Researcher: What surface does this minibinder cover on its target, a peptidyl-prolyl cis-trans isomerase from Pseudomonadota?

Target: MRKSLIASLALLALCSQTHATEVDILTNQGTIRVDLNDEAAPKSVANFLRYADEGFYNGTIFHRVIRGFMVQGGGFTKDLERKTTHKAVAYEGDNGLANNRGTLAMARTQDPNSATSQFFINQVDNAFLNHGARGAAGYTVFGEVVSGMDIVDAISAVPTSTVGPYQNVPTEPVIIESITRVN

Starting binder: MSERGGRSVEVFTRGGRRYIRYRSGREDETVRLKEFILFLMRDILPQEEGEDYSEDEITDEDEEAWVRALEEQLEKADMPFELFAEFLRRR

The predicted pose of the binder on its target:
């Protein structure tokens, strides 16, 4: 009886191991390792990985950083040119994941179904971004930093300025060099 | 009224309009609540650029929801004070 329970648990562990997805976000400030929650946010994770696998994020920046709040990137080159994106991904922000410190979420327009490539990393617990918090849709959480929160904190604290219509732009570009899967 | 780390934020009504008052040391600034909410919506929310909002789109129900959300956030972190400081820097 005890041997069959051990065999069942080992089989379940093997199955769950095939679904774990981690990526490394390599920046000129250091490497951030992220665990992606493809069970809670399957469409958002697939969308993010599609951009990563295509090399879309290579040479994009964290163009909008706000100390004490979040760091946002993945849409603009260092010259603040918006890159052309695929179709928007459906909103998954009602998945029970909160915008706590260290989580990754999809940026979007006021339409909850408008997210494309841009994402942000929460520097603090941002409960006001959660589904239902303001009586409205929130921002889909699809991953969590597993190492490199010190890098996120450093990025959030860099000097910023206004560049044309863009606010909170790092004066020295914070460049995403690549986003790659971790084997 | 919400207070944290020697700073405070208070929302009040005067003449049928809501205001938010920020106090920190010698700083004492009062602005229309809709003006601060518009800043949050245009410049802070993690949105893709190109959003266009006006004060006319901000209902009384929106104001109440924002006040509740900011008060709840202040229970957890100083983030709303940092956002108000940023708002004042841009004025």
């Amino acid at each position: 009886m005890r041997k069959s329970l051990i065999a069942s648990l080992a089989l379940l562990a093997l199955c769950s191991q095939t679904h774990a997805t981690e990526v490394d976000i390599l920046t000129n400030q250091g490497t951030i390792r992220v665990d992606l929650n493809d069970e809670a946010a399957p469409k958002s994770v697939a969308n993010f990985l599609r951009y990563a696998d295509e090399g879309f994020y290579n040479g994009t920046i964290f163009h909008r950083v706000i100390r004490g709040f979040m760091v946002q990137g993945g849409g603009f080159t260092k010259d603040l040119e918006r890159k052309t994106t695929h179709k928007a991904v459906a909103y998954e922000g009602d998945n029970g994941l909160a915008n706590n410190r260290g989580t990754l979420a999809m940026a979007r327009t006021q339409d909850p179904n408008s997210a494309t490539s841009q994402f942000f990393i929460n520097q603090v617990d941002n409960a006001f971004l959660n589904h239902g918090a303001r009586g409205a849709a929130g921002y889909t959480v699809f991953g969590e930093v597993v190492s490199g929160m010190d890098i996120v904190d450093a990025i959030s604290a860099v000097p910023t300025s206004t560049v044309g219509p863009y606010q909170n732009v790092p004066t020295e570009p914070v460049i995403i060099e690549s986003i790659t899967r971790v084997n | 009224m919400s207070e944290r780390g020697g700073r405070s934020v208070e929302v009040f009504t005067r003449g049928g309009r809501r205001y938010i008052r920020y106090r920190s040391g010698r700083e004492d600034e009062t602005v229309r609540l809709k003006e601060f909410i518009l800043f949050l919506m245009r410049d802070i929310l993690p949105q893709e650029e190109g959003e266009d909002y006006s004060e006319d789109e901000i209902t009384d129900e929106d104001e109440e929801a924002w006040v509740r959300a900011l008060e709840e956030q202040l229970e957890k972190a100083d983030m709303p004070f940092e956002l108000f400081a940023e708002f004042l820097r841009r004025r």

Modeller: It covers a pocket lined by target R64, Q72, R108, F120 and Y139, and a neighbouring patch around target F69 and F128. A binder loop runs through the pocket, while the binder's helices rest on the patch. All structures and binding changes here are predicted, not measured.

Researcher: What does E49D do in that loop?

Modeller: Binder E49 forms a salt bridge with target R82, hydrogen bonds to H63 and lies against F76 and Y166. With the mutation, computed binding holds steady. The shorter aspartate retains only the salt bridge, which suggests the other contacts add little. The starting sequence remains the working design, on which each variant is built.

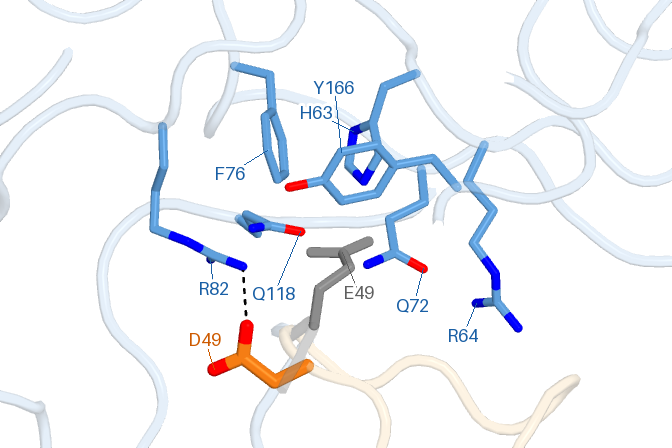
Binder E49D near target H63, F76, R82 and Y166, with the old side chain gray, the new one orange and target residues blue. Each close-up shows one of several predicted models, with close polar atoms joined by dashes; the description keeps to bonds found in a majority of the models.

Researcher: And Y53Q, further along the loop?

Modeller: The tyrosine rests against target Q110. Computed binding is about the same, and the mutation is set aside. Glutamine only grazes Q110, and binder E51 loses its contact with target T109, so this edge of the interface seems to tolerate loosening.

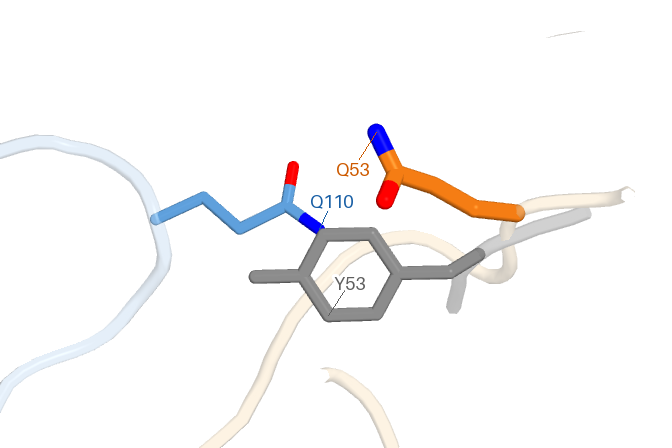
Binder Y53Q beside target Q110.

Researcher: What about I44Q/L83R?

Modeller: Binder I44, in helix 1, sits against target F69 and hydrogen bonds through its backbone to R64. Binder L83, in helix 3, just brushes target I66. Computed binding goes down sharply. The variant has no reliably predicted placement, so its contacts are unknown. Making two hydrophobic side chains polar could disturb the interface or the binder's fold, and neither mutation can be singled out.

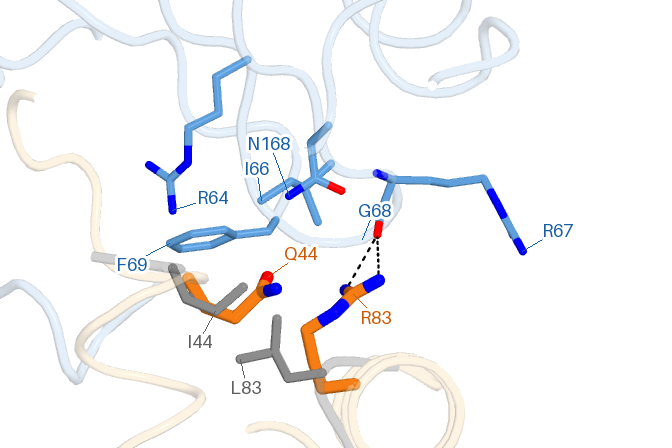
Binder I44Q/L83R with target R64, I66 and F69.

Researcher: How does D43G/E49D fare?

Modeller: Binder D43, in helix 1, makes a backbone hydrogen bond to target R64, and binder E49 has its contacts around target R82. This pair sends computed binding down. Glycine preserves the backbone bond, but D49 now hardly reaches R82. Since E49D alone is neutral, the cost appears to come from glycine or the combination, perhaps through a more flexible helix end.

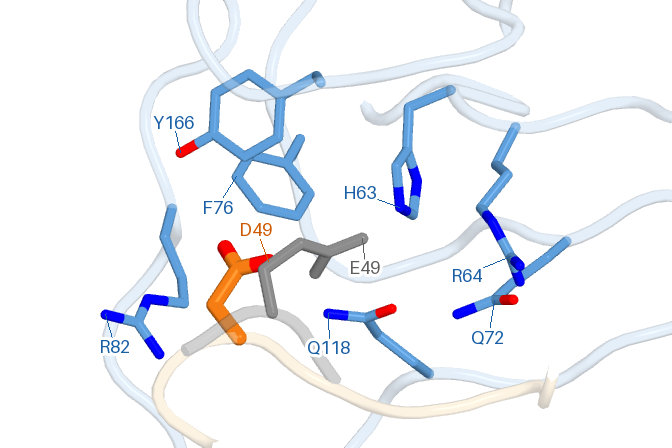
The E49D mutation of this pair, with target H63, F76, R82 and Y166.

Researcher: What happens with W66Q in helix 2?

Modeller: The tryptophan lies against target F128 and R134. Replacing it brings a large drop in computed binding. Glutamine scarcely meets R134, binder A65 and A69 lose their packing, and binder Q73 loses a hydrogen bond to target D125. The broad ring probably seats this whole stretch of helix.

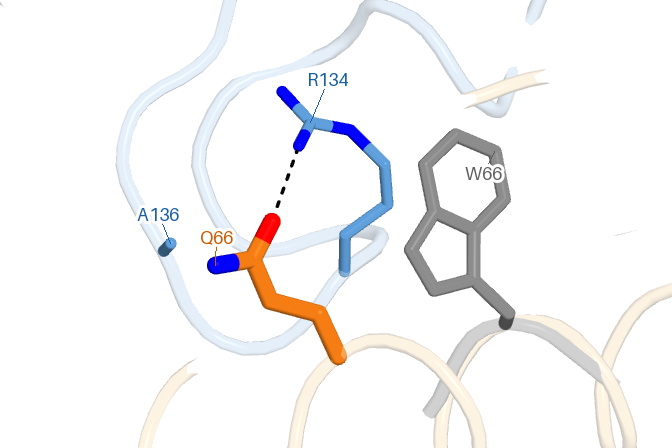
Binder W66Q near target R134 and A136, with the old binder laid onto the new pose.

Researcher: Back in the loop, what about L45Q/E48Q?

Modeller: Binder L45 contacts target R134 and Y139, with a backbone bond to R64. Binder E48 lies along target R108 and Q118, hydrogen bonding to T116 and the R108 backbone. Computed binding falls steeply, and no trustworthy bound arrangement emerges. Losing leucine's hydrophobic surface may matter, but its effect is not separated from that of E48Q.

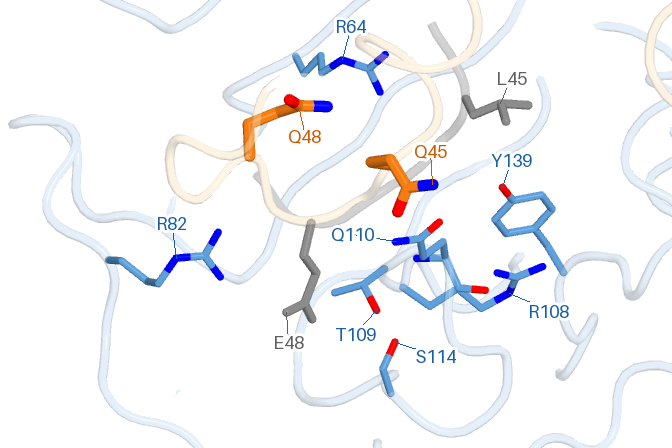
Binder L45Q/E48Q laid onto the earlier design's pose, near target R64, R108 and Y139.

Researcher: And I44W/K76F?

Modeller: Binder I44 touches target F69 and R64, while K76, in helix 2, only skims target A127. Computed binding goes far down. Tryptophan keeps those contacts and adds target F128, and phenylalanine finds no stable partner. Binder Q73 trades its bond to target A127 for one to N126, and binder R90 loses its bond to target N168. The added bulk may shift the helices, so a new contact need not mean a better fit.

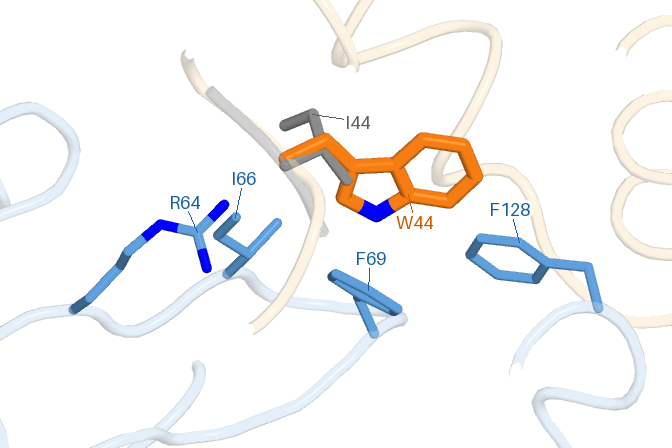
Binder I44W among target R64, I66, F69 and F128.

Researcher: What does E51T change?

Modeller: This loop glutamate touches target T109 and Q110 and hydrogen bonds to the Q110 backbone. There is no real movement in computed binding, and E51 stays. Threonine keeps just the packing against Q110, suggesting that the hydrogen bond is dispensable.

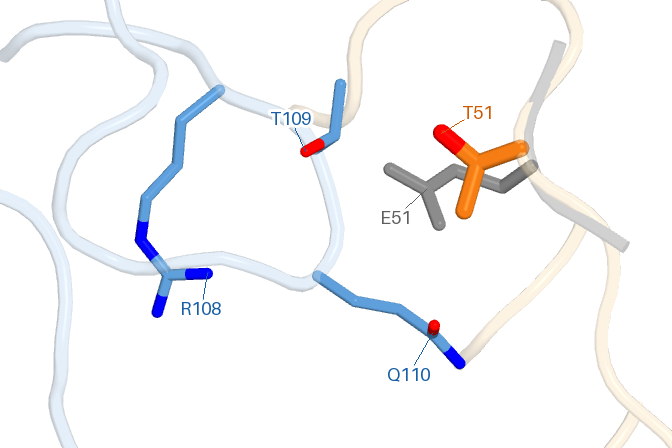
Binder E51T beside target R108, T109 and Q110.

Researcher: And Y53F?

Modeller: This removes the hydroxyl from the ring resting on target Q110. Computed binding stays level, so the working design keeps tyrosine. Phenylalanine makes the same contact. With glutamine also tolerated, neither hydroxyl nor ring looks essential.

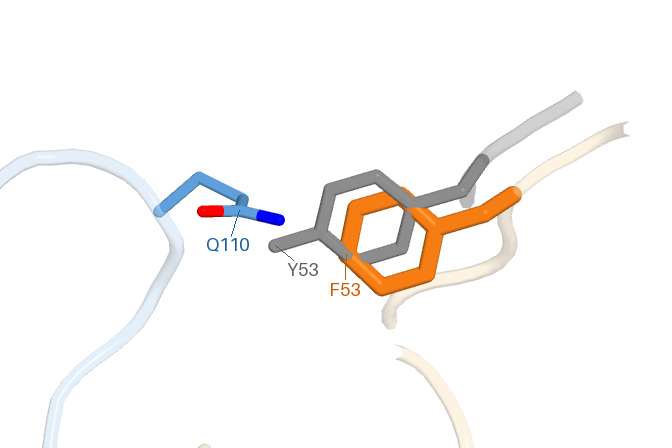
Binder Y53F next to target Q110.

Researcher: What comes of G50P/M79L?

Modeller: Binder G50, in the loop, has no consistent target contact, and M79, in helix 3, meets target F69, V124 and F128. Computed binding goes up, and both mutations enter the working design. Proline settles against target P165 and Y166, leucine keeps F69 and F128, and binder K76 now rests on target A127. Proline may stiffen the loop while adding surface, and leucine suits an aromatic patch, but their shares of the gain are unknown.

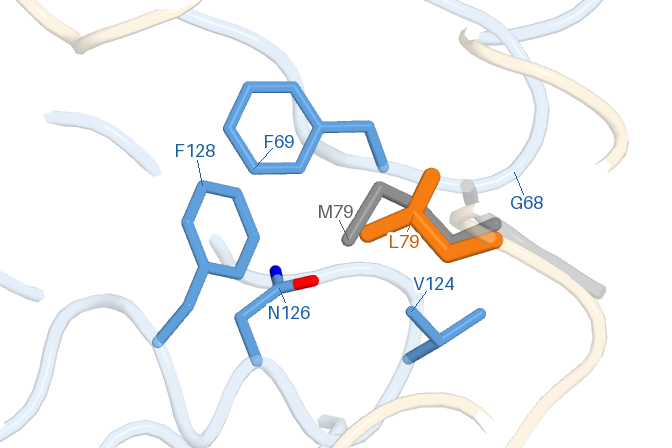
Binder M79L with target F69, V124 and F128.

Researcher: From there, what does Q73E do?

Modeller: Binder Q73, in helix 2, hydrogen bonds to the backbone of target D125, A127 and F128, and lies against N126 and F128. Computed binding goes down. Glutamate bonds and packs only with A127, and binder K76 loses its contact there. The likely reason is that glutamine's amide both donates and accepts hydrogen bonds, whereas a carboxylate has nothing to donate to backbone carbonyls.

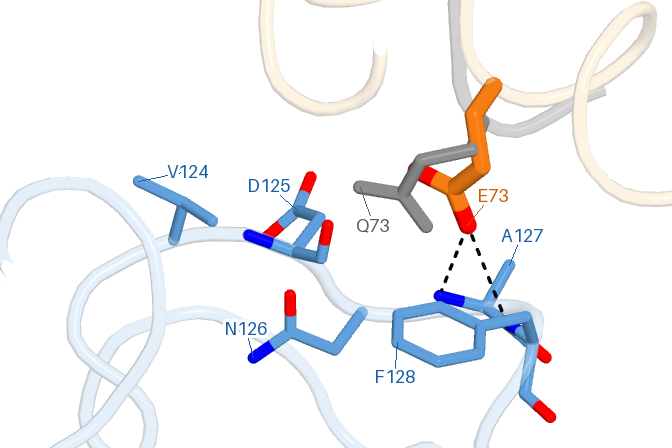
Binder Q73E beside the target stretch from V124 to F128.

Researcher: How about D43A/E72P?

Modeller: Binder D43 here bonds to target Q167 as well as R64, and E72, in helix 2, lightly touches target A127. The result is a steep fall in computed binding. Alanine retains only the backbone bond to R64, and proline makes no lasting contact. Binder Q73 and K76 lose packing, while binder A69 and L70 gain some. Proline lacks the backbone NH a helix relies on and may distort helix 2, though D43A could contribute too.

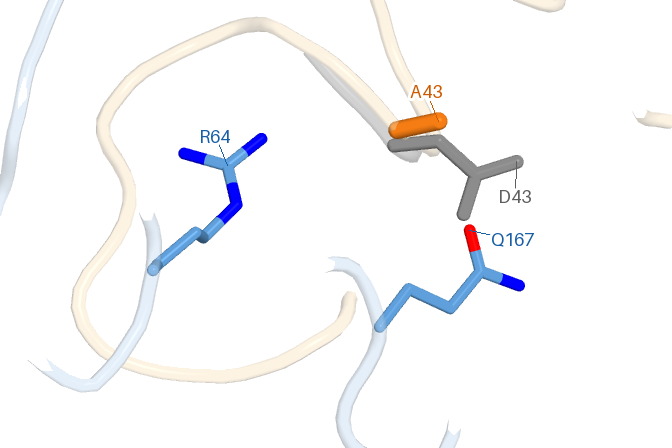
Binder D43A near target R64 and Q167.

Researcher: And E48I/K76T?

Modeller: Binder E48 fits against target A107, R108 and Q118, with hydrogen bonds that include T116, and binder K76 rests on target A127. Computed binding is essentially unchanged, and neither mutation is kept. Isoleucine loses the T116 bonds but preserves the packing and the backbone bond to R108, adding contacts with target T109 and R82. Threonine just grazes target D125. Filling the space at binder position 48 may matter more than charge.

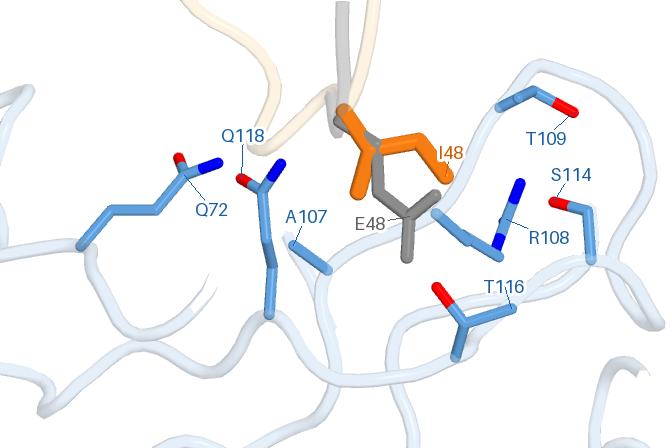
Binder E48I among target A107, R108, T109, T116 and Q118.

Researcher: What about R68E, in helix 2?

Modeller: The arginine has no persistent contact with the target. Reversing its charge takes computed binding up, and R68E joins the working design. Glutamate has no steady partner either, though neighbouring binder A69 gains packing against target R134. The contacts do not really explain the gain; more favorable long-range electrostatics near that target arginine is one possibility.

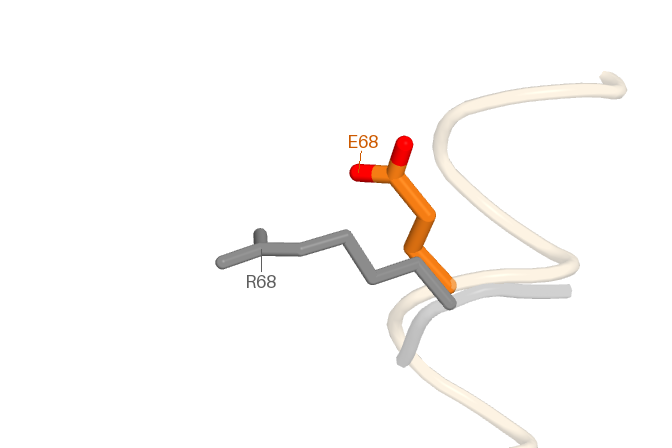
Binder R68E, with no target residue close enough to be drawn.

Researcher: What does Q47S do in the loop?

Modeller: Binder Q47 hydrogen bonds to target Q72 through its backbone. Computed binding hardly shifts, and glutamine stays. Serine makes the same bond, and binder P46 picks up target F69. A contact made by the main chain presumably depends little on the side chain.

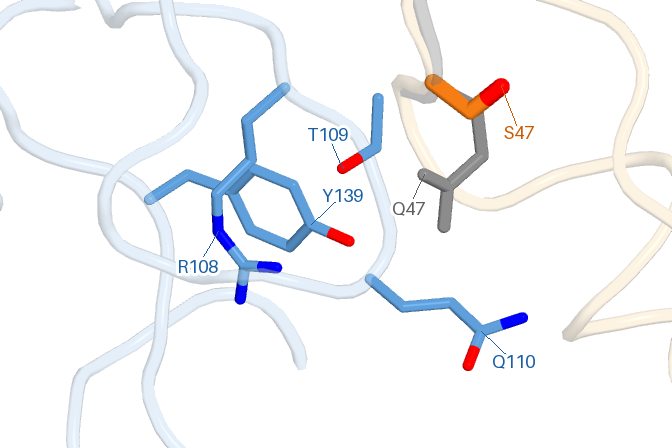
Binder Q47S near target R108, T109, Q110 and Y139.

Researcher: And Q73E with R68E in place?

Modeller: Binder Q73 still bonds to the backbone of target D125, A127 and F128. This time computed binding drops a long way. Glutamate keeps the A127 bond and packing against F128 but loses the other bonds, while binder A69 and E72 lose their packing against target R134 and A127 respectively. Both tests point to a need for a hydrogen bond donor here.

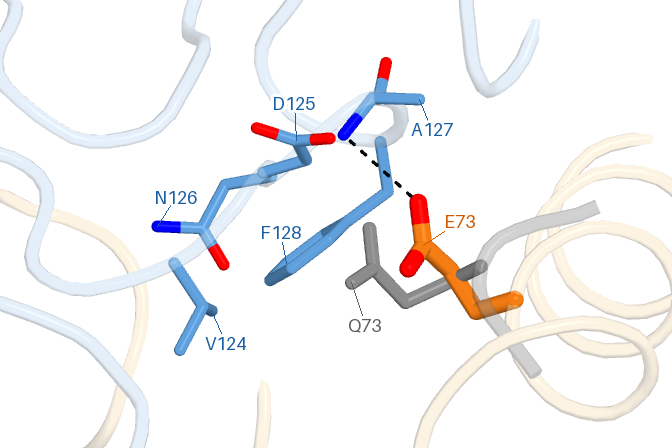
Binder Q73E with target D125, N126, A127 and F128.

Researcher: What happens with D43N/E48D?

Modeller: Binder D43 has its backbone bond to target R64, and binder E48 contacts target A107, R108, T116 and Q118. Computed binding goes down heavily. Asparagine keeps the R64 bond and adds one to target Q167. Aspartate holds R108 and Q118 but loses A107 and T116, and binder Q73 loses its bond to target F128. The isoleucine variant also lacks the T116 bonds, so those alone are an unlikely explanation. A short, charged side chain may be left poorly paired in the pocket, although D43N cannot be excluded.

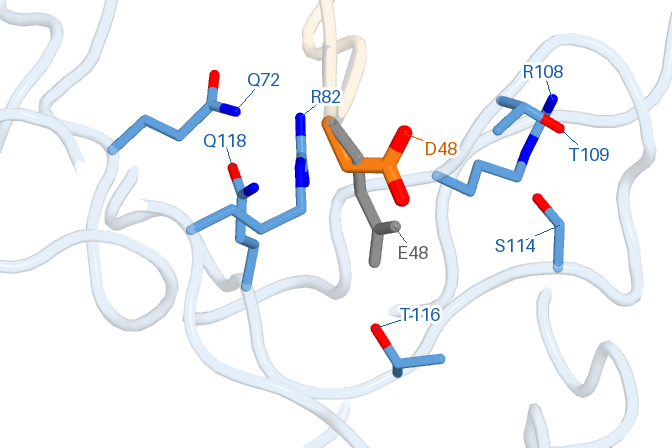
Binder E48D among target R82, R108, T116 and Q118.

Researcher: Which design comes out best overall?

Modeller: The one carrying G50P/R68E/M79L. Its computed binding is far above that of the start, and its interface is predicted with confidence.

Final binder: MSERGGRSVEVFTRGGRRYIRYRSGREDETVRLKEFILFLMRDILPQEEPEDYSEDEITDEDEEAWVEALEEQLEKADLPFELFAEFLRRR

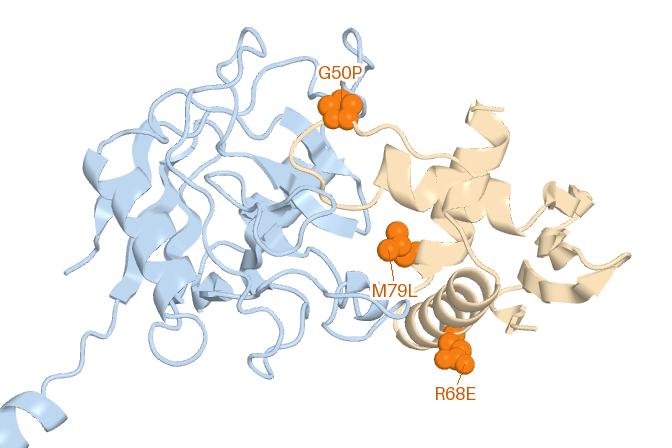
The final complex, with the target pale blue, the binder pale orange and the side chains of G50P/R68E/M79L as orange spheres.

Researcher: So what does this target want from a binder?

Modeller: The predictions favor a binder backbone, from positions 43 to 48, that hydrogen bonds to target R64, Q72 and R108, with binder P46 against target F120, L129 and Y139. Around target F69 and F128 they favor hydrophobic side chains: a large aromatic at binder position 66 and, on evidence from paired mutations only, aliphatic ones at 44, 45 and 79. Binder position 73 is best served by an amide that can pair with the target backbone. Proline at 50 together with leucine at 79 is favored, as is glutamate at 68. Position 48 accommodates glutamate or isoleucine, and 47, 49, 51 and 53 tolerate the single mutations tried.

The predictions argue against glutamine at 66 and glutamate at 73. With less certainty, because these come in pairs, they also disfavor polar or bulky residues at 44, glutamine at 45, aspartate at 48, proline within helix 2 and replacing binder D43.